Target, the regulatory protein RecX from Thermotogae: MLSDPMKDAVRYIRYRMRSRKEIEDQLLKKGYSQEEVDEVIEKLEEQKLVDDRVFARLYVSDGLNVHHKGPFRIRQELFKLGILEEIISDSIEKELENCDLKEIAKIAIGSAERTDADKIRRKLYRKGFSSSLIDEVIDEIDEKS

Starting design, a 63-residue minibinder: MSESEKERRLSELLEEMAKAYQAFVKLYEEYRKEGKLKAKDGPNVYILPEIRELMDKVIKKYS

Modelled complex:
């Protein structure tokens, strides 16, 4: 039979992938002791049910290609999720080799008014794209209008 | 139920969950390459419904 903290952890990871820090924080919030939490996480890591390198790889791919977030926002989100800086950098660098960041930024504009450069800048900045990339995107939109 | 039997059941549950997770990672990568990932309102890196159903069966089996 599952122990109470293991039962809660297995249910927590069923919905979506979790970082190690997310599982630790959730179990502590439920009132389990640090020792109980450490034991659960150790068993999950042994079975690769928790793996921050795999998590970061899929999180970056999902953020760029499905949610159309820029690298700066994805980096901040992964840092808050407790992912080590080396893993964050490796995951982002590797995925950027395989995608067209300017095209992603154009998609991220969405249904917003495409003739309002200030609105576009604010949206793309909020989504985590660099100023220089935003400038390039806006210049290309203006050249086509 | 003996302590060794309880530990065996836990190990079996975690191994079956791990297999489902490995399948999810592979399927997710395939869907990404094929352009099939279109999650407008879902959380990042959600478990695909067919894999989640498998996990539910595994959890229920060992409940």
């Amino acid at each position: 039979m599952l122990s109470d903290p293991m039962k809660d952890a297995v249910r927590y990871i069923r919905y979506r992938m979790r970082s190690r820090k997310e599982i630790e924080d959730q179990l502590l919030k439920k009132g389990y002791s640090q020792e109980e939490v450490d034991e659960v996480i150790e068993k999950l890591e042994e079975q690769k049910l928790v793996d921050d390198r795999v998590f970061a790889r899929l999180y970056v791919s999902d953020g760029l290609n499905v949610h159309h977030k820029g690298p700066f926002r994805i980096r901040q989100e992964l840092f808050k999720l407790g992912i080590l800086e080396e893993i964050i950098s490796d995951s982002i660098e590797k995925e950027l080799e395989n995608c067209d960041l300017k095209e992603i930024a154009k998609i991220a504009i969405g249904s917003a008014e495409r003739t309002d450069a200030d609105k576009i800048r604010r949206k793309l900045y909020r989504k985590g794209f660099s100023s220089s990339l935003i400038d390039e995107v806006i210049d290309e939109i203006d050249e086509k209008s | 139920m003996s302590e060794s039997e309880k530990e065996r059941r836990l190990s079996e549950l975690l191994e079956e969950m791990a297999k489902a997770y490995q399948a999810f990672v592979k399927l997710y990568e395939e869907y990404r390459k094929e352009g099939k990932l279109k999650a407008k309102d879902g959380p990042n890196v959600y478990i695909l419904p067919e894999i989640r159903e498998l996990m539910d069966k595994v959890i229920k089996k060992y409940s």

The site on RecX is largely helical. It combines hydrophobic residues such as Met6, Val10, Leu49 and Leu58 with an arginine-rich stretch from Arg14 to Met17 and a more polar region around Asp62 and His67. The binder covers it with two helices and the loop between them.

All structures and binding outcomes here are computational predictions, and none comes from an experiment. Each trial is compared with the parent sequence, meaning the best design up to that point.

## Trial 1: D56W

D56W, in the second helix, is predicted to be strongly deleterious. Binder Asp56 lies against target Arg14 and forms a salt bridge with it, whereas the tryptophan variant cannot be placed reliably on the target. Replacing a complementary charge with a bulky neutral ring is a plausible cause. Asp56 stays.

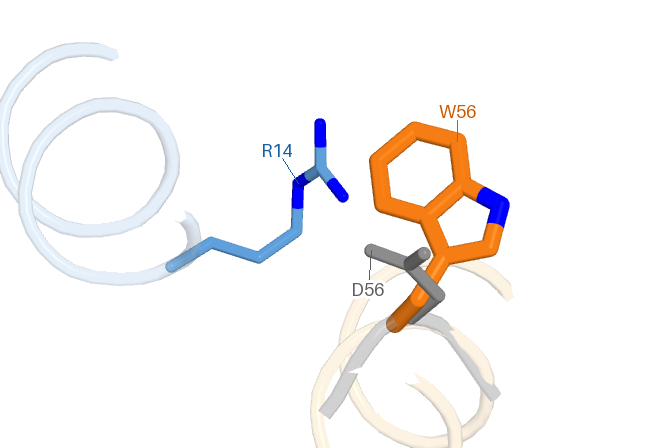
D56W beside target Arg14, with the old side chain in gray, the new one in orange and the target in blue. Throughout, dashed lines are the polar contacts of just the one model drawn; the text follows the consensus of the predictions, so the two can differ.

## Trial 2: I59K

Further along that helix, I59K comes out far behind in the prediction. Binder Ile59 makes a hydrophobic contact with target Val10. Lysine gives this up and brings a positive charge close to target Arg11, while distant contacts with target Leu58, Tyr59 and Asp62 also lapse. Lost packing and charge repulsion probably both contribute, and Ile59 is retained.

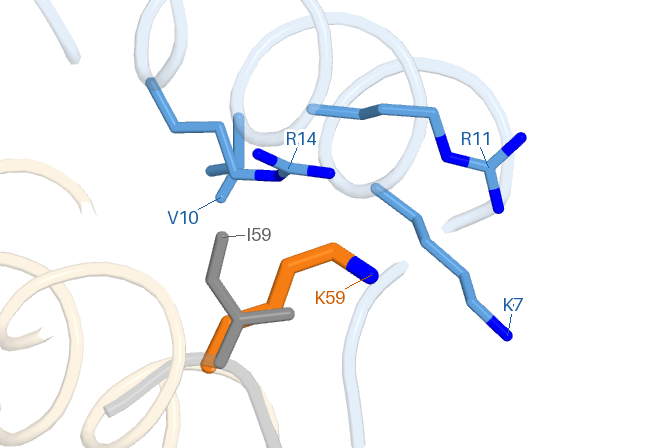
I59K with target Lys7, Val10, Arg11 and Arg14.

## Trial 3: M17W/R52W/M55W

The predicted effect of M17W/R52W/M55W is strongly negative. In the parent sequence, Met17 of the first helix touches target Val10 and Leu49, while Arg52 and Met55 of the second helix rest against target Arg14. The variant yields no dependable binding arrangement and is dropped. The large rings may overcrowd the interface, but no single substitution can be blamed.

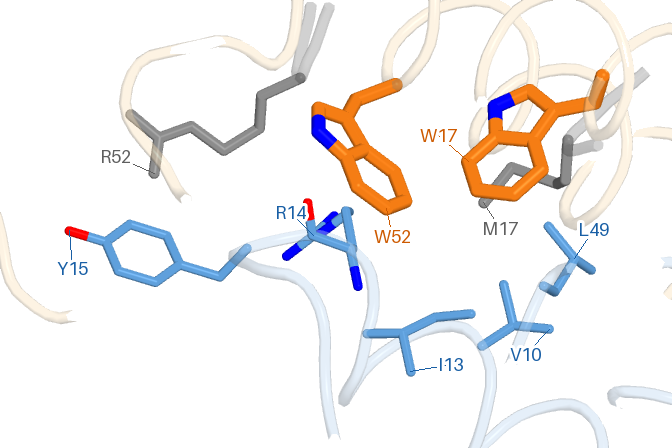
R52W and M17W with target Val10, Ile13, Arg14, Tyr15 and Leu49.

## Trial 4: G42Y

In the binder's loop, G42Y is predicted to weaken binding. Gly42 only grazes target His67. Tyr42 gains a backbone hydrogen bond to that histidine, but neighbouring binder Pro43 loses contact with target Arg16. Glycine permits backbone angles that other residues resist, so the new bond may come at the cost of the loop's shape. Gly42 is kept.

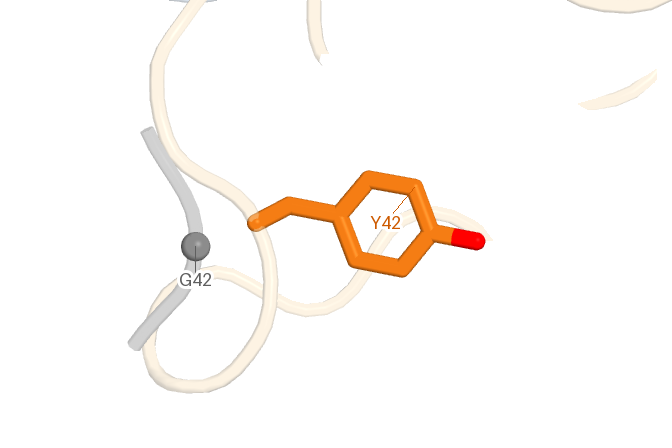
Close-up of G42Y, with no target residue near enough to be drawn.

## Trial 5: R52A

R52A, in the second helix, comes out behind in the prediction. Binder Arg52 lies alongside target Arg14, which alanine scarcely reaches. Binder Val25 also loses contact with target Val54, and contacts from binder Tyr28 and Val45 to target Asp62 disappear. Arginine offers a long packing surface, which may outweigh the repulsion between like charges here. The parent sequence is unchanged.

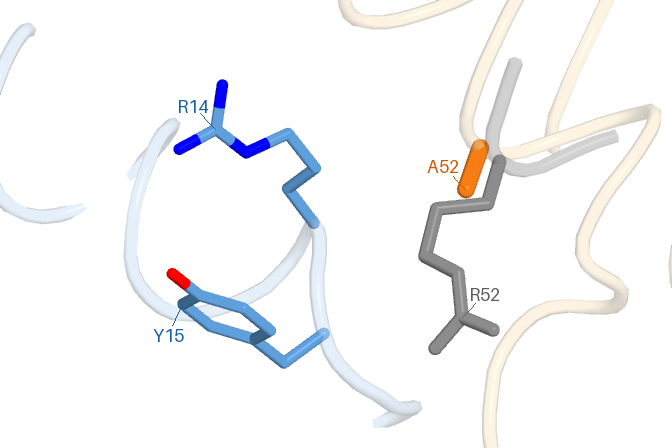
R52A with target Arg14 and Tyr15.

## Trial 6: L14H

L14H, in the first helix, is predicted to be severely damaging. Binder Leu14 sits against target Met6 and Gln47, and with histidine the binder's placement becomes uncertain. A polar, flat ring is probably a poor replacement for a greasy, branched side chain next to methionine. Leu14 remains.

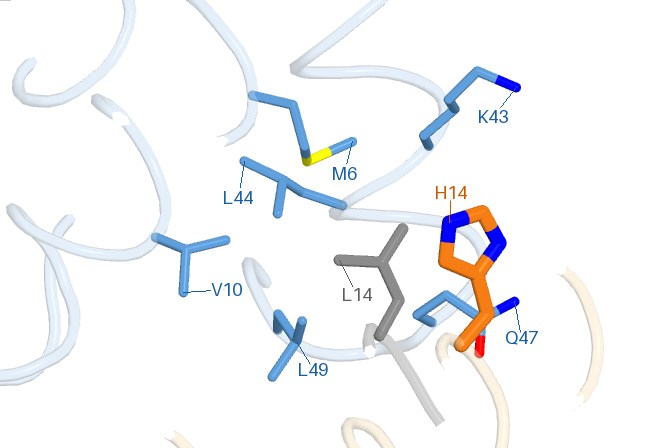
L14H among target Met6, Val10, Lys43, Leu44, Gln47 and Leu49.

## Trial 7: I47W

The loop substitution I47W is predicted to be neutral. Binder Ile47 contacts target Arg14, Tyr15 and Arg16, and its backbone hydrogen-bonds to that of Tyr15. Trp47 instead bonds to the backbone of target Ile13 and Arg14 and lies over target Tyr15, Arg16 and Met17. The first helix gains some contacts and loses others. These exchanges appear to cancel, and the substitution is not carried forward.

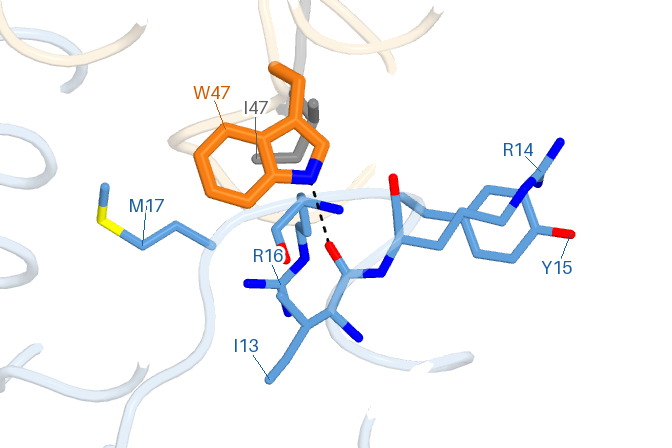
I47W with the target stretch from Ile13 to Met17.

## Trial 8: L37P

For L37P, also in the loop, the predicted effect is negative. Both leucine and proline touch target Val66, so the contacts do not explain the result. Proline's restricted backbone may suit this part of the loop poorly. Leu37 stays.

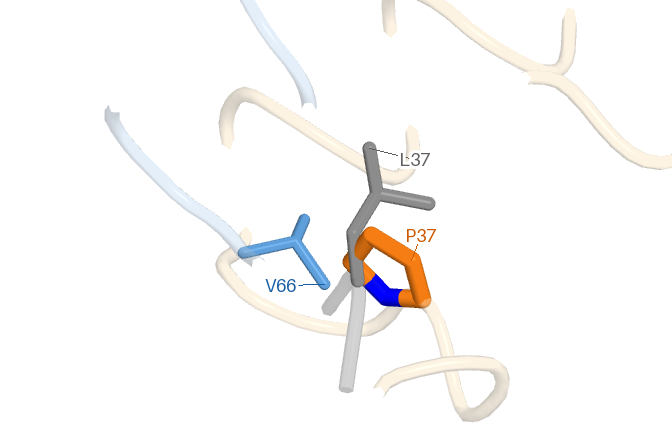
L37P beside target Val66.

## Trial 9: F24L

F24L, in the first helix, is predicted to weaken binding greatly. Binder Phe24 meets target Met17, but leucine makes no consistent contact with the target. Binder Tyr28 and Pro43 lose their packing against target Asp62 and Arg16, respectively, and binder Ile47 loses its backbone hydrogen bond to target Tyr15. Leucine may lack the reach or shape to engage the methionine, unsettling its surroundings. The variant is set aside.

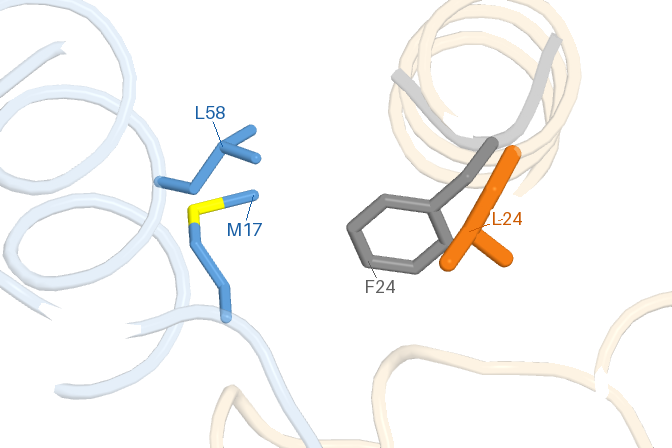
F24L with target Met17 and Leu58.

## Trial 10: A18F

With A18F, in the first helix, the design falls far behind in the prediction. Binder Ala18 fits against target Leu49, whereas phenylalanine meets target Lys48. Further along the helix, binder Val25 and Tyr28 lose their packing against target Val54 and Asp62. This suggests that the ring is too large for the space and displaces the helix. It is not adopted.

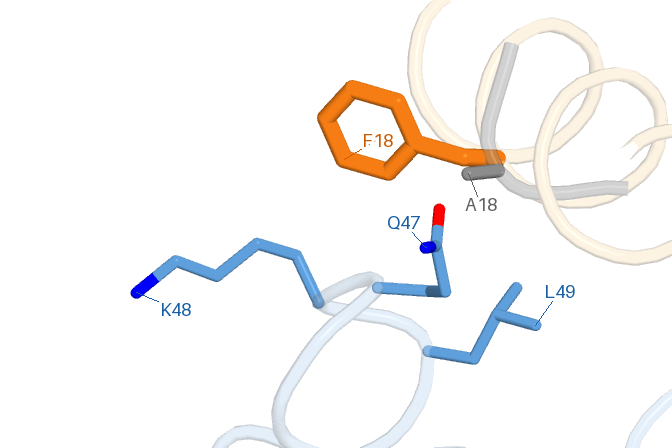
A18F with target Gln47, Lys48 and Leu49.

## Trial 11: F24P

F24P is predicted to be strongly deleterious. Where binder Phe24 rests against target Met17, the proline variant gives no trustworthy complex to inspect. Proline lacks the backbone amide hydrogen that a helix needs, so distortion of the first helix is a likely cause. The parent sequence stands.

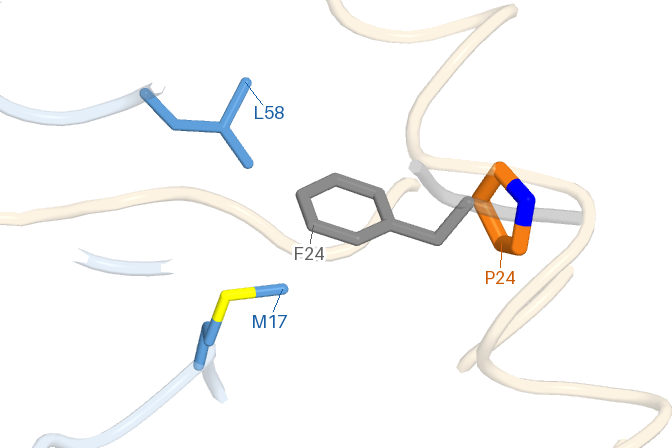
F24P with target Met17 and Leu58.

## Trial 12: F24Q

F24Q is predicted to be beneficial, and the variant becomes the parent sequence. Like phenylalanine, binder Gln24 contacts target Met17. New packing appears between binder Met1 and target Met1, binder Asn44 and target His67, and binder Val45 and target Phe55. Meanwhile binder Ala18 leaves target Leu49, and binder Tyr28 leaves target Leu58.

Position 24 therefore does not seem to need an aromatic ring. Taken together, its variants suggest that what matters is reaching the target methionine from an intact helix, which the long, flexible glutamine can do.

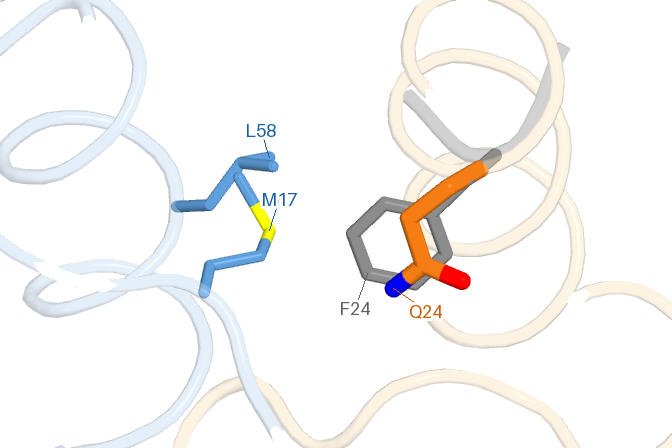
F24Q with target Met17 and Leu58.

## Trial 13: L13F

L13F, in the first helix, is predicted to strengthen binding and is carried forward with F24Q. Binder Leu13 touches target Leu2, and phenylalanine keeps that contact while extending to target Val10. Binder Tyr28 also regains target Leu58. The larger ring probably helps by covering more of this hydrophobic patch.

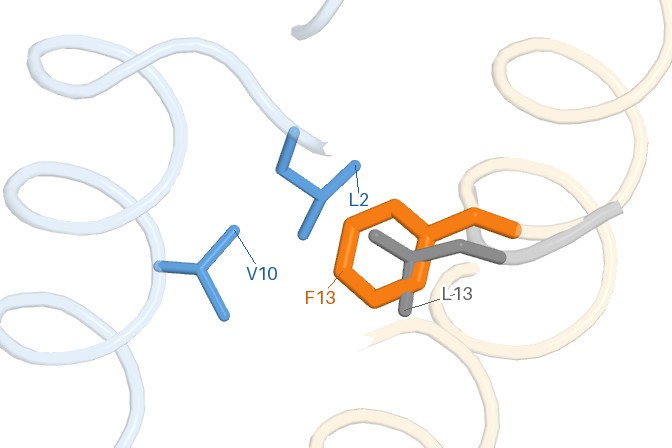
L13F with target Leu2 and Val10.

## Trial 14: A39K

In the loop, A39K is predicted to be tolerated, with no clear gain or loss. Alanine and lysine both contact target His67, and binder Arg32 picks up a contact with target Asn65. The added charge finds no salt-bridge partner, which may explain why so little changes. Ala39 is retained.

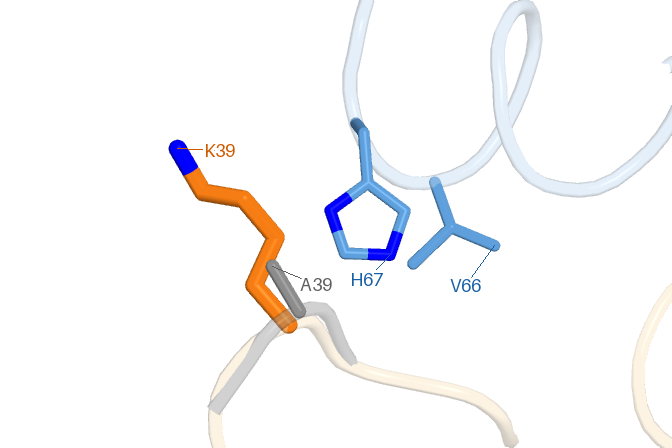
A39K with target Val66 and His67.

## Trial 15: A18G/R32I/N44P

A18G/R32I/N44P comes out ahead in the prediction, and all three substitutions enter the parent sequence. In the first helix, binder Ala18 by now rests against target Gln47, while glycine only brushes target Gln47 and Leu49. Near the end of that helix, binder Arg32 touches and hydrogen-bonds to target Ser61. Isoleucine trades the bond for broader packing across target Ser61, Asp62 and Asn65. In the loop, Pro44 keeps the packing of Asn44 against target Tyr59 and His67, without the hydrogen bond to the histidine.

Elsewhere, binder Leu14 gains target Lys43, binder Val45 loses its backbone hydrogen bond to target Asp62, and binder Asp56 loses packing against target Arg14 while keeping the salt bridge. Wider coverage by Ile32 or a stiffer loop from Pro44 could explain the result, but no variant separates the three substitutions.

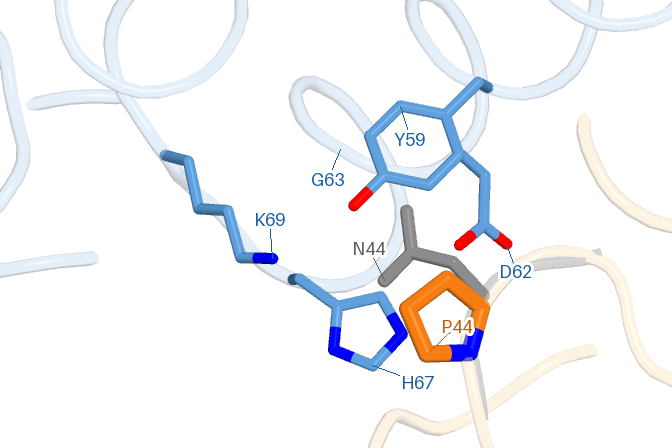
N44P with target Tyr59, Asp62, Gly63, His67 and Lys69.

## Trial 16: Y21A

The predicted effect of Y21A, in the first helix, is neutral. Binder Tyr21 contacts target Met17 and Leu49, and alanine retains only Leu49. The ring apparently adds little, perhaps because binder Gln24 and Val45 also cover the methionine. Tyr21 stays.

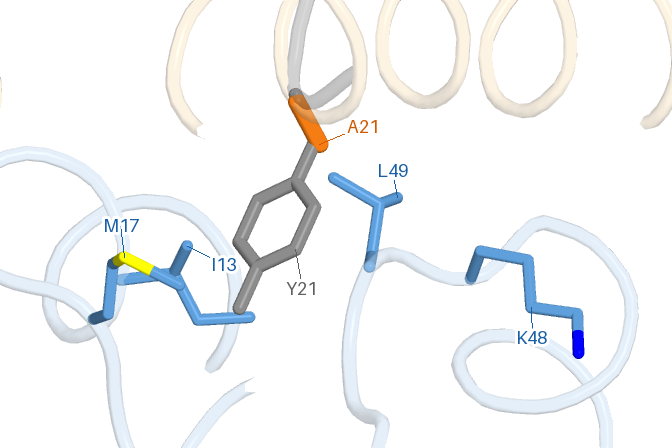
Y21A with target Ile13, Met17, Lys48 and Leu49.

## The final design

The best design of the series is that of trial 15, which carries L13F/A18G/F24Q/R32I/N44P. It comes out far ahead of the start in the prediction, and its interface is modelled with confidence.

Final sequence: MSESEKERRLSEFLEEMGKAYQAQVKLYEEYIKEGKLKAKDGPPVYILPEIRELMDKVIKKYS

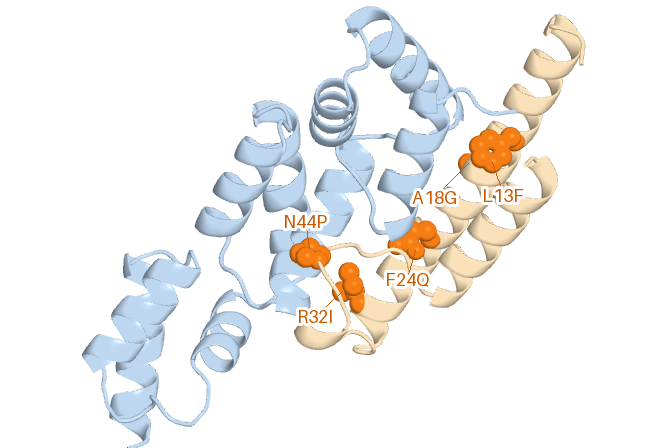
The whole final complex, with the target in pale blue, the binder in pale orange and the side chains that differ from the start as orange spheres.

## What RecX wants from a binder

Along the binder's first helix, the predictions favor hydrophobic side chains at positions 13 and 14, with phenylalanine spanning target Leu2 and Val10 and leucine against target Met6. They favor a small residue at binder position 18 and, at 24, one that reaches target Met17, with glutamine ahead of phenylalanine. Binder position 21 can do without its ring.

In the modelled loop, binder Val45 and Ile47 pair their backbones with target Met17 and Tyr15, although tryptophan is tolerated at 47. Leucine is preferred to proline at binder position 37, and glycine to tyrosine at 42. Binder Gly18, Ile32 and Pro44 are supported only as a set. On the second helix, the predictions favor an acidic residue at 56 and the long arginine side chain at 52, both beside target Arg14, and a hydrophobic residue at 59 against target Val10.

The binder changes they most strongly disfavor are histidine at 14, a bulky ring at 18, leucine or proline at 24, a positive charge at 59, and tryptophan either at 56 or at 17, 52 and 55 together.